The target was a DUF6193 family natural product biosynthesis protein from an unclassified Streptomyces.

Target sequence: MSEPDAPLPPRRPLPPKPELPDMAEARRRGPAAEVEARWLSLRLAWEWYRSVHGAGVGRRGTIALMEAAMADPVLRQFYPHTSHYNLHFSSTTERIYPKVAPYVMPLGDGRFRVLGANPPVDEEVDTAEEAVALVVARLAPGTPLAATGRPWDAPPTG

Starting minibinder sequence: HHHHDEDLSEEEREAIERIRELAEYMLEAGFDKDVIIDLVDEAVYEGGLSEDVFEELKEEVRSS

Folding the sequences together gives this model.
């Protein structure tokens, strides 16, 4: 195991907990509510995590990706997962890695790499907003939204 | 299937304990367990700790 200077903050009082959504209540309301609560909970957890450990390029990148994705009317309806700074988007509310959409990797130089899905992408872009736009541009037709179960590219009802 | 505690350095043991403390605080604060597991995964990765360490900590969160 490498020397952990960056990963271990000094022992000190932890920041106050944020006001969190009630995930159990959101799950009872249905998948749209659960997806919304998951995005907020995950973002709050990452912001809190950053406040404990400090900002680094990876942590800043993941948070920027979440903020950009939450602002996108399509990606905000997918269920998010993070792994090794990467942001993944799922068609279900379960913790599984279905290969339904490209995922985004923040890079050490502050740029982003968009990877995967069908057909696979492998492109680097400069900003989180560009990465989100590229994920949306490469979503397969008919990919179901986690929030509704409907295809992301279906006309709005009503 | 389990890592051996006697194979860990003192630095690794301290890192694991700090991640455990973080997870416990997040549980007490009311974070959802699946969110906590995502952050534990991140902390394990940042610490250069093994997948076996992550799996053990994940099970601790799930069983809490």
């Amino acid at each position: 195991m490498s020397e952990p200077d960056a990963p271990l903050p000094p022992r000190r009082p932890l920041p106050p907990k944020p006001e969190l959504p009630d995930m159990a209540e959101a799950r009872r309301r249905g998948p749209a509510a659960e997806v919304e609560a998951r995005w907020l909970s995950l973002r709050l957890a990452w912001e809190w995590y950053r406040s404990v450990h400090g900002a680094g390029v990876g942590r800043r990148g993941t948070i920027a990706l979440m903020e950009a994705a939450m602002a996108d009317p399509v990606l905000r309806q997918f269920y998010p997962h993070t792994s090794h700074y990467n942001l993944h988007f799922s068609s279900t509310t379960e913790r599984i890695y279905p290969k339904v959409a490209p995922y985004v990797m923040p890079l050490g130089d502050g740029r982003f790499r968009v990877l995967g899905a069908n057909p696979p992408v492998d492109e680097e872009v400069d900003t989180a907003e560009e990465a989100v736009a590229l994920v949306v541009a490469r979503l397969a037709p008919g990919t179901p939204l986690a929030a509704t179960g409907r295809p992301w590219d279906a006309p709005p009802t009503g | 299937h389990h890592h051996h505690d006697e194979d860990l350095s003192e630095e690794e043991r301290e890192a694991i304990e700090r991640i455990r403390e973080l997870a416990e605080y997040m549980l007490e604060a009311g974070f959802d367990k699946d969110v906590i597991i995502d952050l534990v995964d991140e902390a394990v990765y940042e610490g250069g700790l093994s997948e076996d360490v992550f799996e053990e900590l994940k099970e601790e969160v799930r069983s809490s």

Every structure and binding change described here was predicted by computer, not measured.

The first mutant, F31K, was predicted to perform far worse against the target than the starting design, our incumbent. From a binder loop, F31 had nestled among the target's P18, L20, A45 and W48. With lysine there, the binder could not be placed reliably, probably because a charge suited that greasy pocket poorly.

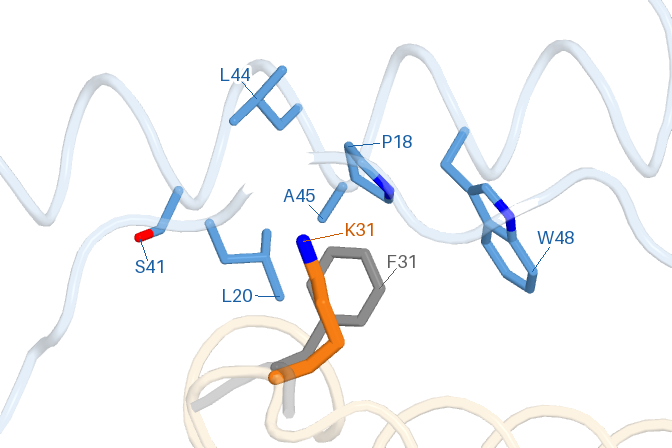
F31K laid onto the starting pose, with the old side chain gray, the new one orange and target residues, including P18, L20, A45 and W48, blue. Throughout, dashed lines are the polar contacts of just the one model drawn; some don't hold up in repeat predictions, and the text doesn't count them.

Swapping in E46D left a weaker predicted binder. In the binder's third helix, either acid hydrogen-bonded to target Y49 and Y85 and paired with R59. The shorter aspartate, however, no longer lay against the tyrosine rings, which may explain the loss.

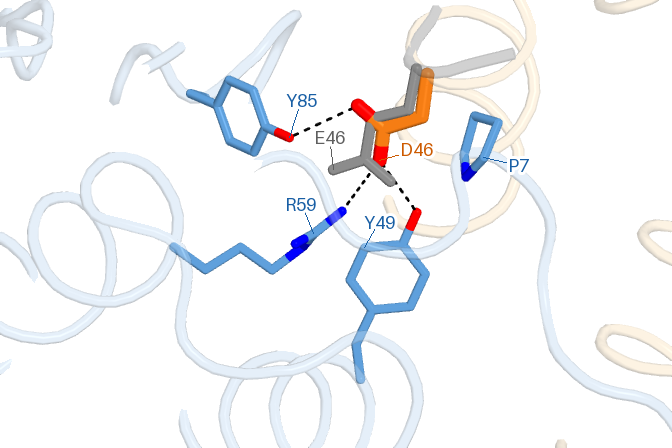
E46D beside target Y49, R59 and Y85.

The modelled affinity with E12D roughly equalled the incumbent's. Neither side chain at this second-helix position made lasting contact with the target. Elsewhere, a salt bridge to target R11 passed from binder E21 to E14. Like every tie, this mutant was set aside.

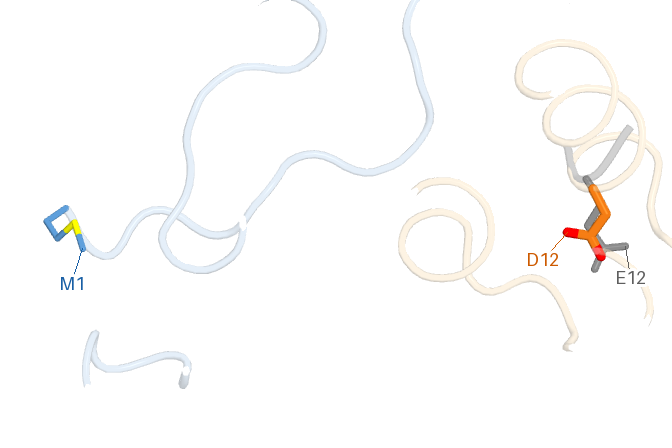
E12D, shown with target M1.

With Y25N+V35T, predicted engagement of the target intensified, and this mutant became the incumbent. In the second helix, N25 still touched target L14 but gave up the tyrosine's contact with W48 and its hydrogen bond to the P15 backbone. In the third, T35 stayed against target L42 and added hydrogen bonds to R38 and S41. Nearby, binder D32 also engaged those two polar residues, and binder F31 reached target L44. Threonine offered a hydroxyl at about valine's size, a plausible fit here, but neither swap was tested alone.

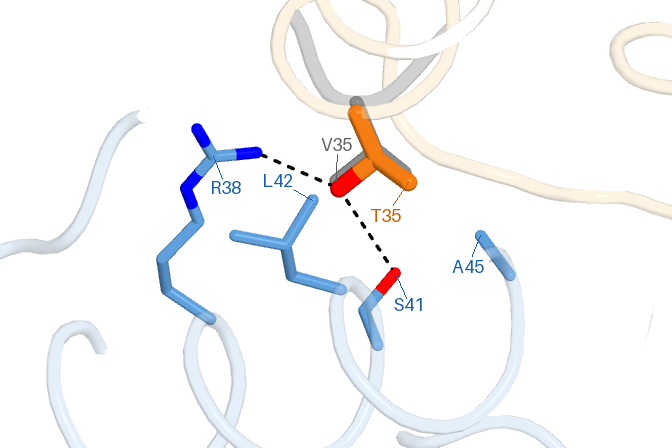
V35T among target R38, S41, L42 and A45.

When R18V+D41T was introduced, computed binding declined. V18, in the second helix, kept contact with target L8 and added R11. T41, in the third, lost the aspartate's hydrogen bond to target S83, while binder I37 lost its contact and D38 its salt bridge with target R95. Those losses may have outweighed the gain, though the swaps' effects could not be separated.

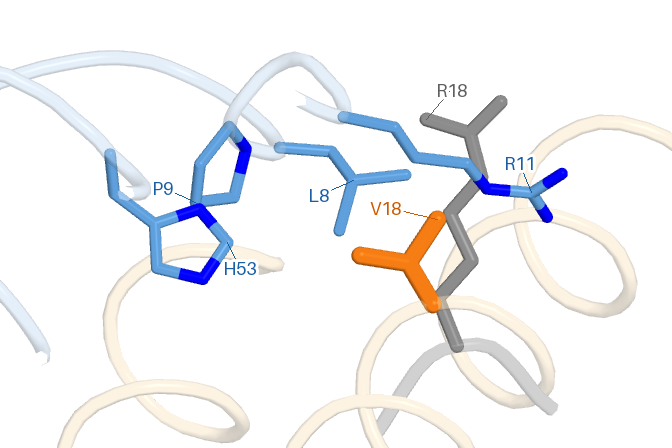
R18V near target L8, P9, R11 and H53.

Next came L22A+E42D, and the predicted hold on the target was looser. Trimming L22 to alanine nearly removed its contact with target W48, across from the second helix. In the third helix, D42 exchanged hydrogen bonds to the backbone of target S83, H84 and Y85 for bonds to the Y49 and Y85 side chains and a salt bridge with R59. Binder E46 also stopped leaning on target Y49. Either lost bulk or lost backbone bonding could have been responsible.

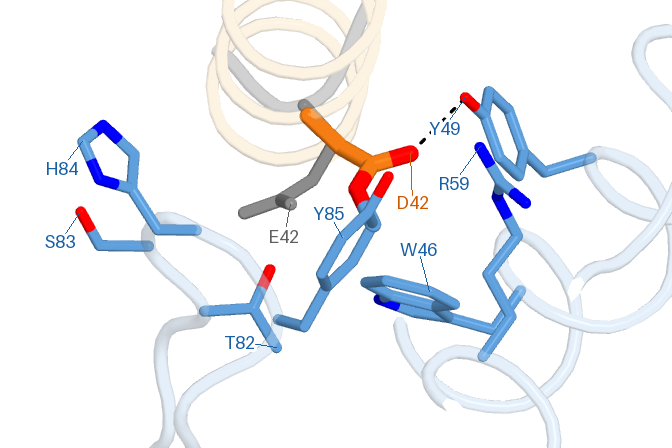
E42D with target W46, Y49, R59 and T82 through Y85.

The E42Q mutant performed better than the incumbent in the prediction and replaced it. Glutamine kept glutamate's length without its charge. It retained the backbone hydrogen bond to target Y85, lost those to S83 and H84, and settled against W46, Y49 and Y85. Binder I19 also met target L8, and binder D41 bonded to the target's H84 backbone. A neutral amide was probably easier to bury among aromatic rings than an acid.

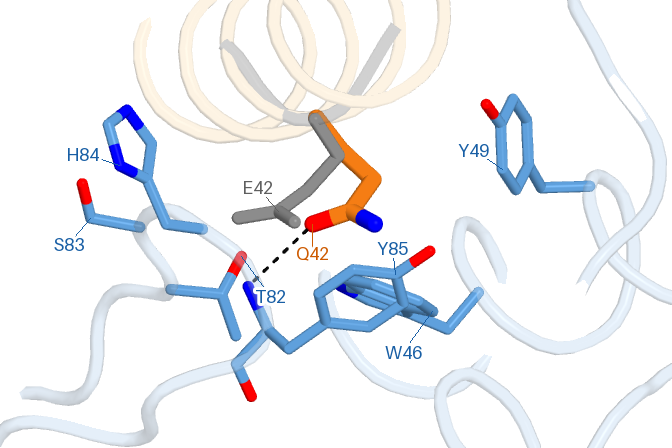
E42Q among target W46, Y49, H84 and Y85.

Swapping in L39M+E46D gave a binder expected to be about equally good. In the third helix, M39 covered target A45, W46 and Y49 just as leucine had. D46 kept its tyrosine hydrogen bonds but lost packing against target Y49 and the salt bridge to R59. Unlike in the earlier E46D mutant, it still rested on target Y85, and it also escaped the nearby negative charge of target D5. Those differences, or the methionine, may have offset the cost.

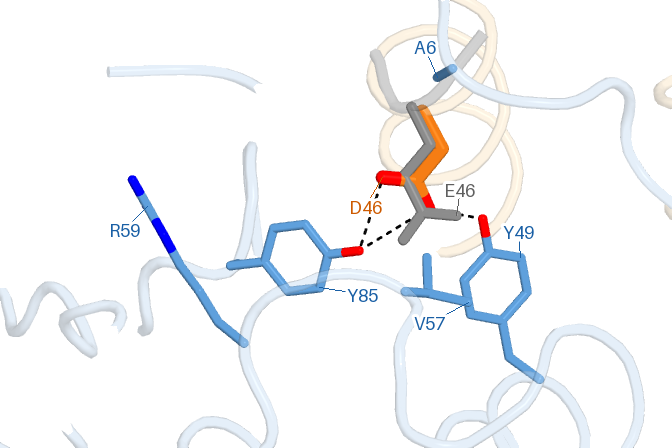
E46D with target Y49, V57, R59 and Y85.

The affinity computed for L22M+I37D about matched the incumbent's. M22 added target W48 to the leucine's contact with Y49, whereas D37, in the third helix, only grazed target R95, where isoleucine had rested. A gain and a loss may have cancelled, or neither mattered much.

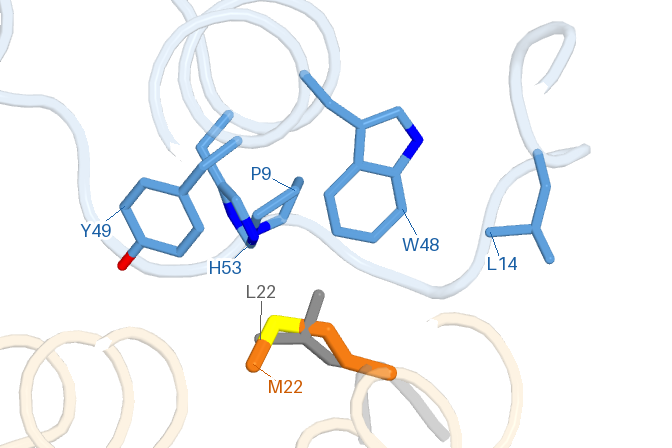
L22M near target L14, W48, Y49 and H53.

With G47F, modelled engagement persisted essentially unchanged. Glycine had offered no stable contact from this part of the third helix. The new ring reached target L8, but binder I19 lost that same partner, so one hydrophobic contact apparently just replaced another.

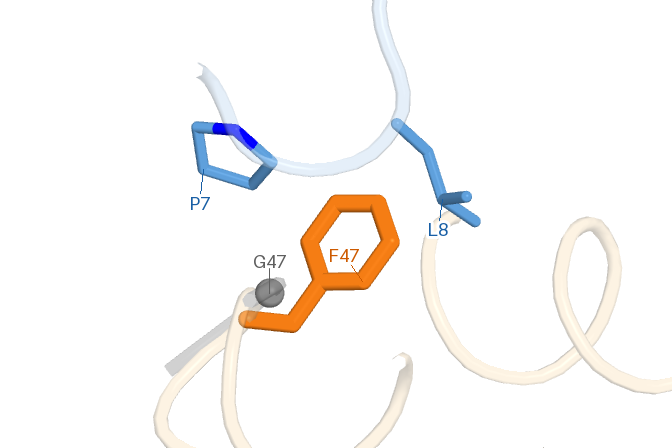
G47F beside target P7 and L8.

When G30S was introduced, predicted binding held steady. Glycine and serine alike only brushed target L20 from the binder's loop, so the added hydroxyl seemed to have little to do.

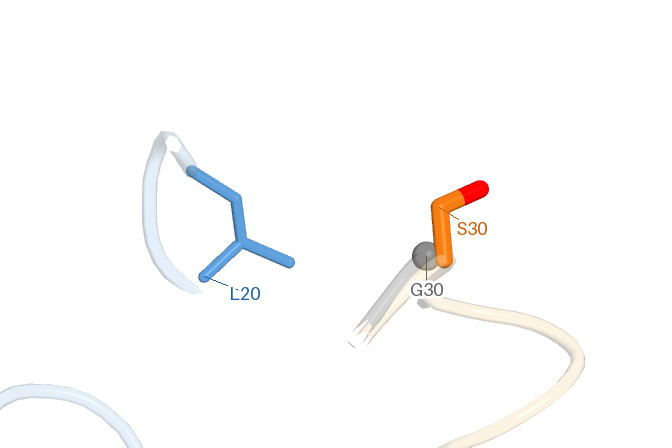
G30S next to target L20.

Then came A29G+D34E, with a computed hold neither tighter nor looser. Glycine in the second helix lost the backbone hydrogen bond that A29 had made to target K17. In the third helix, E34 lost the aspartate's hydrogen bond to target Y79 and its contact with R95. These interactions appeared to be dispensable.

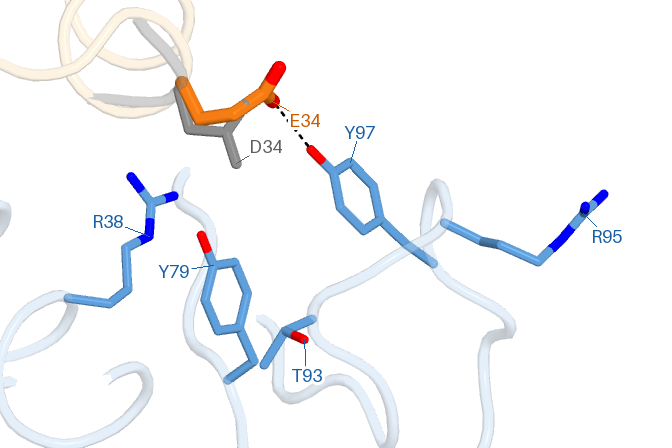
D34E with target R38, Y79 and R95.

The D32E mutant was predicted to perform on par with the incumbent. The longer acid in the binder's loop still touched target M23, paired with R38 and hydrogen-bonded to S41, suggesting that the site had room for either length.

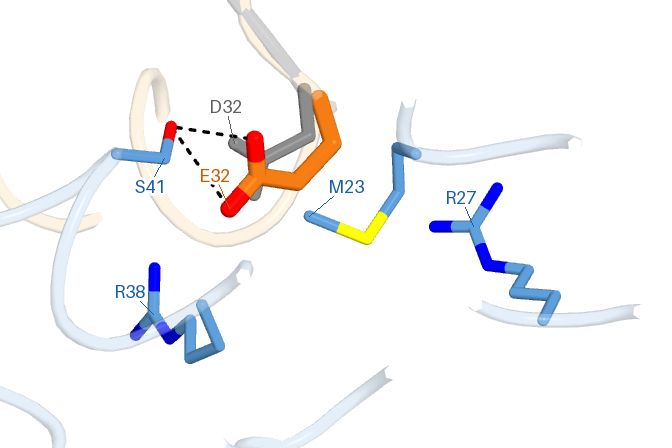
D32E among target M23, R27, R38 and S41.

Swapping in Y45V weakened predicted binding. From the third helix, tyrosine had spanned target H84 and Y85, while valine reached only H84. Binder Q42 gained a hydrogen bond to target Y85 and binder A43 a contact with target Y49, but binder I19 let go of target L8. The small branched side chain presumably could not replace the ring's broad surface.

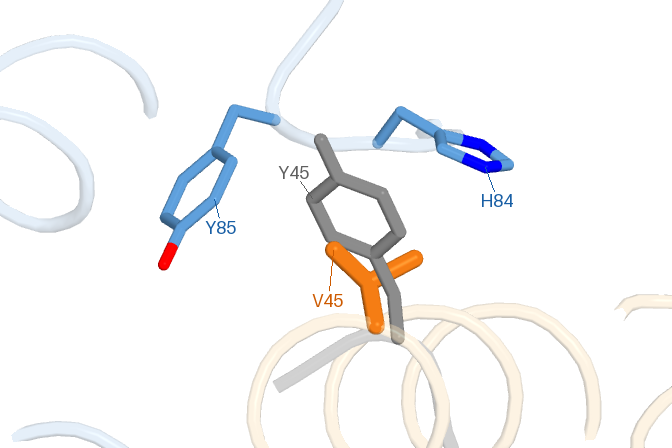
Y45V beside target H84 and Y85.

The expected affinity of F31L+D32N trailed the incumbent's. L31 kept target L20 and A45 and picked up W48, but no longer reached P18 or L44. N32 still touched target M23, without the salt bridge to R38 or the hydrogen bond to S41. Binder T35 and D41 also lost their bonds to target S41 and S83, respectively. Poorer filling of the pocket, a disrupted polar network or both could have been the cause.

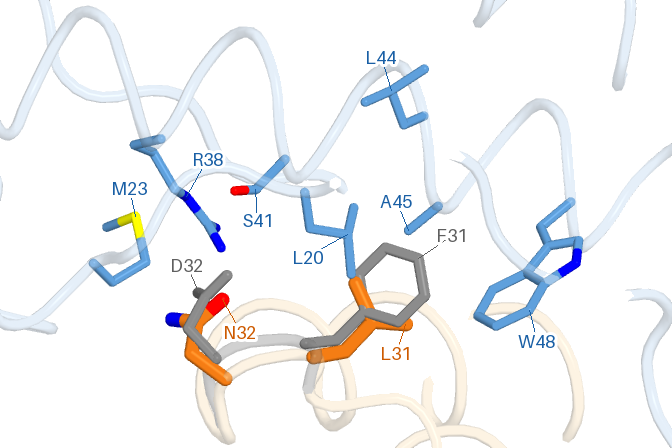
F31L+D32N with target L20, M23, R38, S41, L44 and W48.

With D38V, the predicted hold was tighter, and this mutant became the incumbent. In the third helix, aspartate had formed salt bridges with target R38 and R95, hydrogen-bonded to the T82 backbone and touched L42, H81 and T82. Valine kept only the packing against L42 and T82. Binder M26 and A43 gained contacts with target A45 and Y49, respectively, while binder D32 lost its salt bridge and D34 its hydrogen bond. Perhaps stripping water from an acid beside target L42 had cost more than its polar bonds repaid.

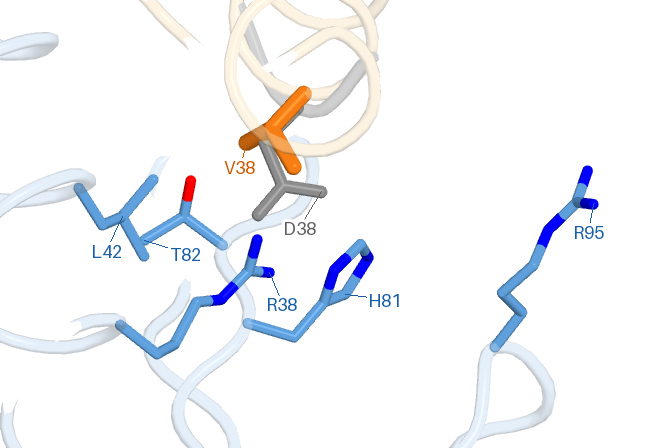
D38V among target R38, L42, H81, T82 and R95.

The best design overall thus carried Y25N+V35T+D38V+E42Q. It was predicted to bind far better than the start, with a confidently modelled interface.

Final sequence: HHHHDEDLSEEEREAIERIRELAENMLEAGFDKDTIIVLVDQAVYEGGLSEDVFEELKEEVRSS

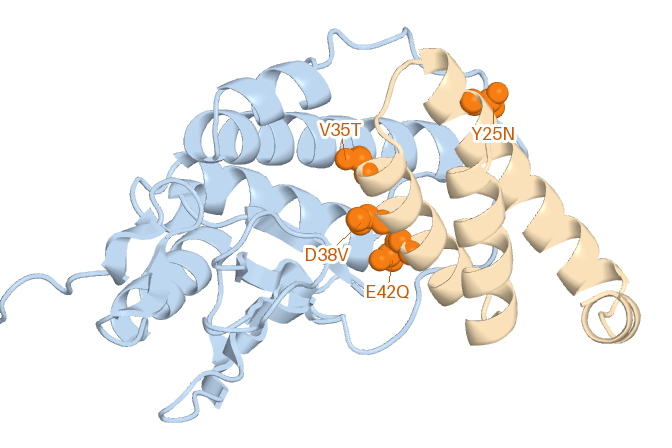
The whole final complex, with the target pale blue, the binder pale orange and the side chains changed from the start as orange spheres.

What did this target want from a binder? The predictions favored a hydrophobic core to the interface: binder F31 in the pocket of target P18, L20, L44, A45 and W48, supported by leucine or methionine at binder positions 22 and 39. Around target Y49 and Y85, they favored a neutral glutamine at binder position 42, an aromatic ring at 45 and glutamate's reach at 46. Beside target S41 and L42, they favored valine at binder position 38 and, on the less certain evidence of paired swaps, threonine at 35 and an acid of either length at 32.

The predictions argued most strongly against lysine at binder position 31, and also against shrinking Y45 or shortening E46 on its own. The pairs R18V+D41T, L22A+E42D and F31L+D32N were likewise disfavored, whereas binder positions 12, 30 and 47 tolerated the swaps tried. Charge was not automatically an asset: at binder positions 38 and 42, suitable neutral side chains gave better predicted binding than well-connected acids.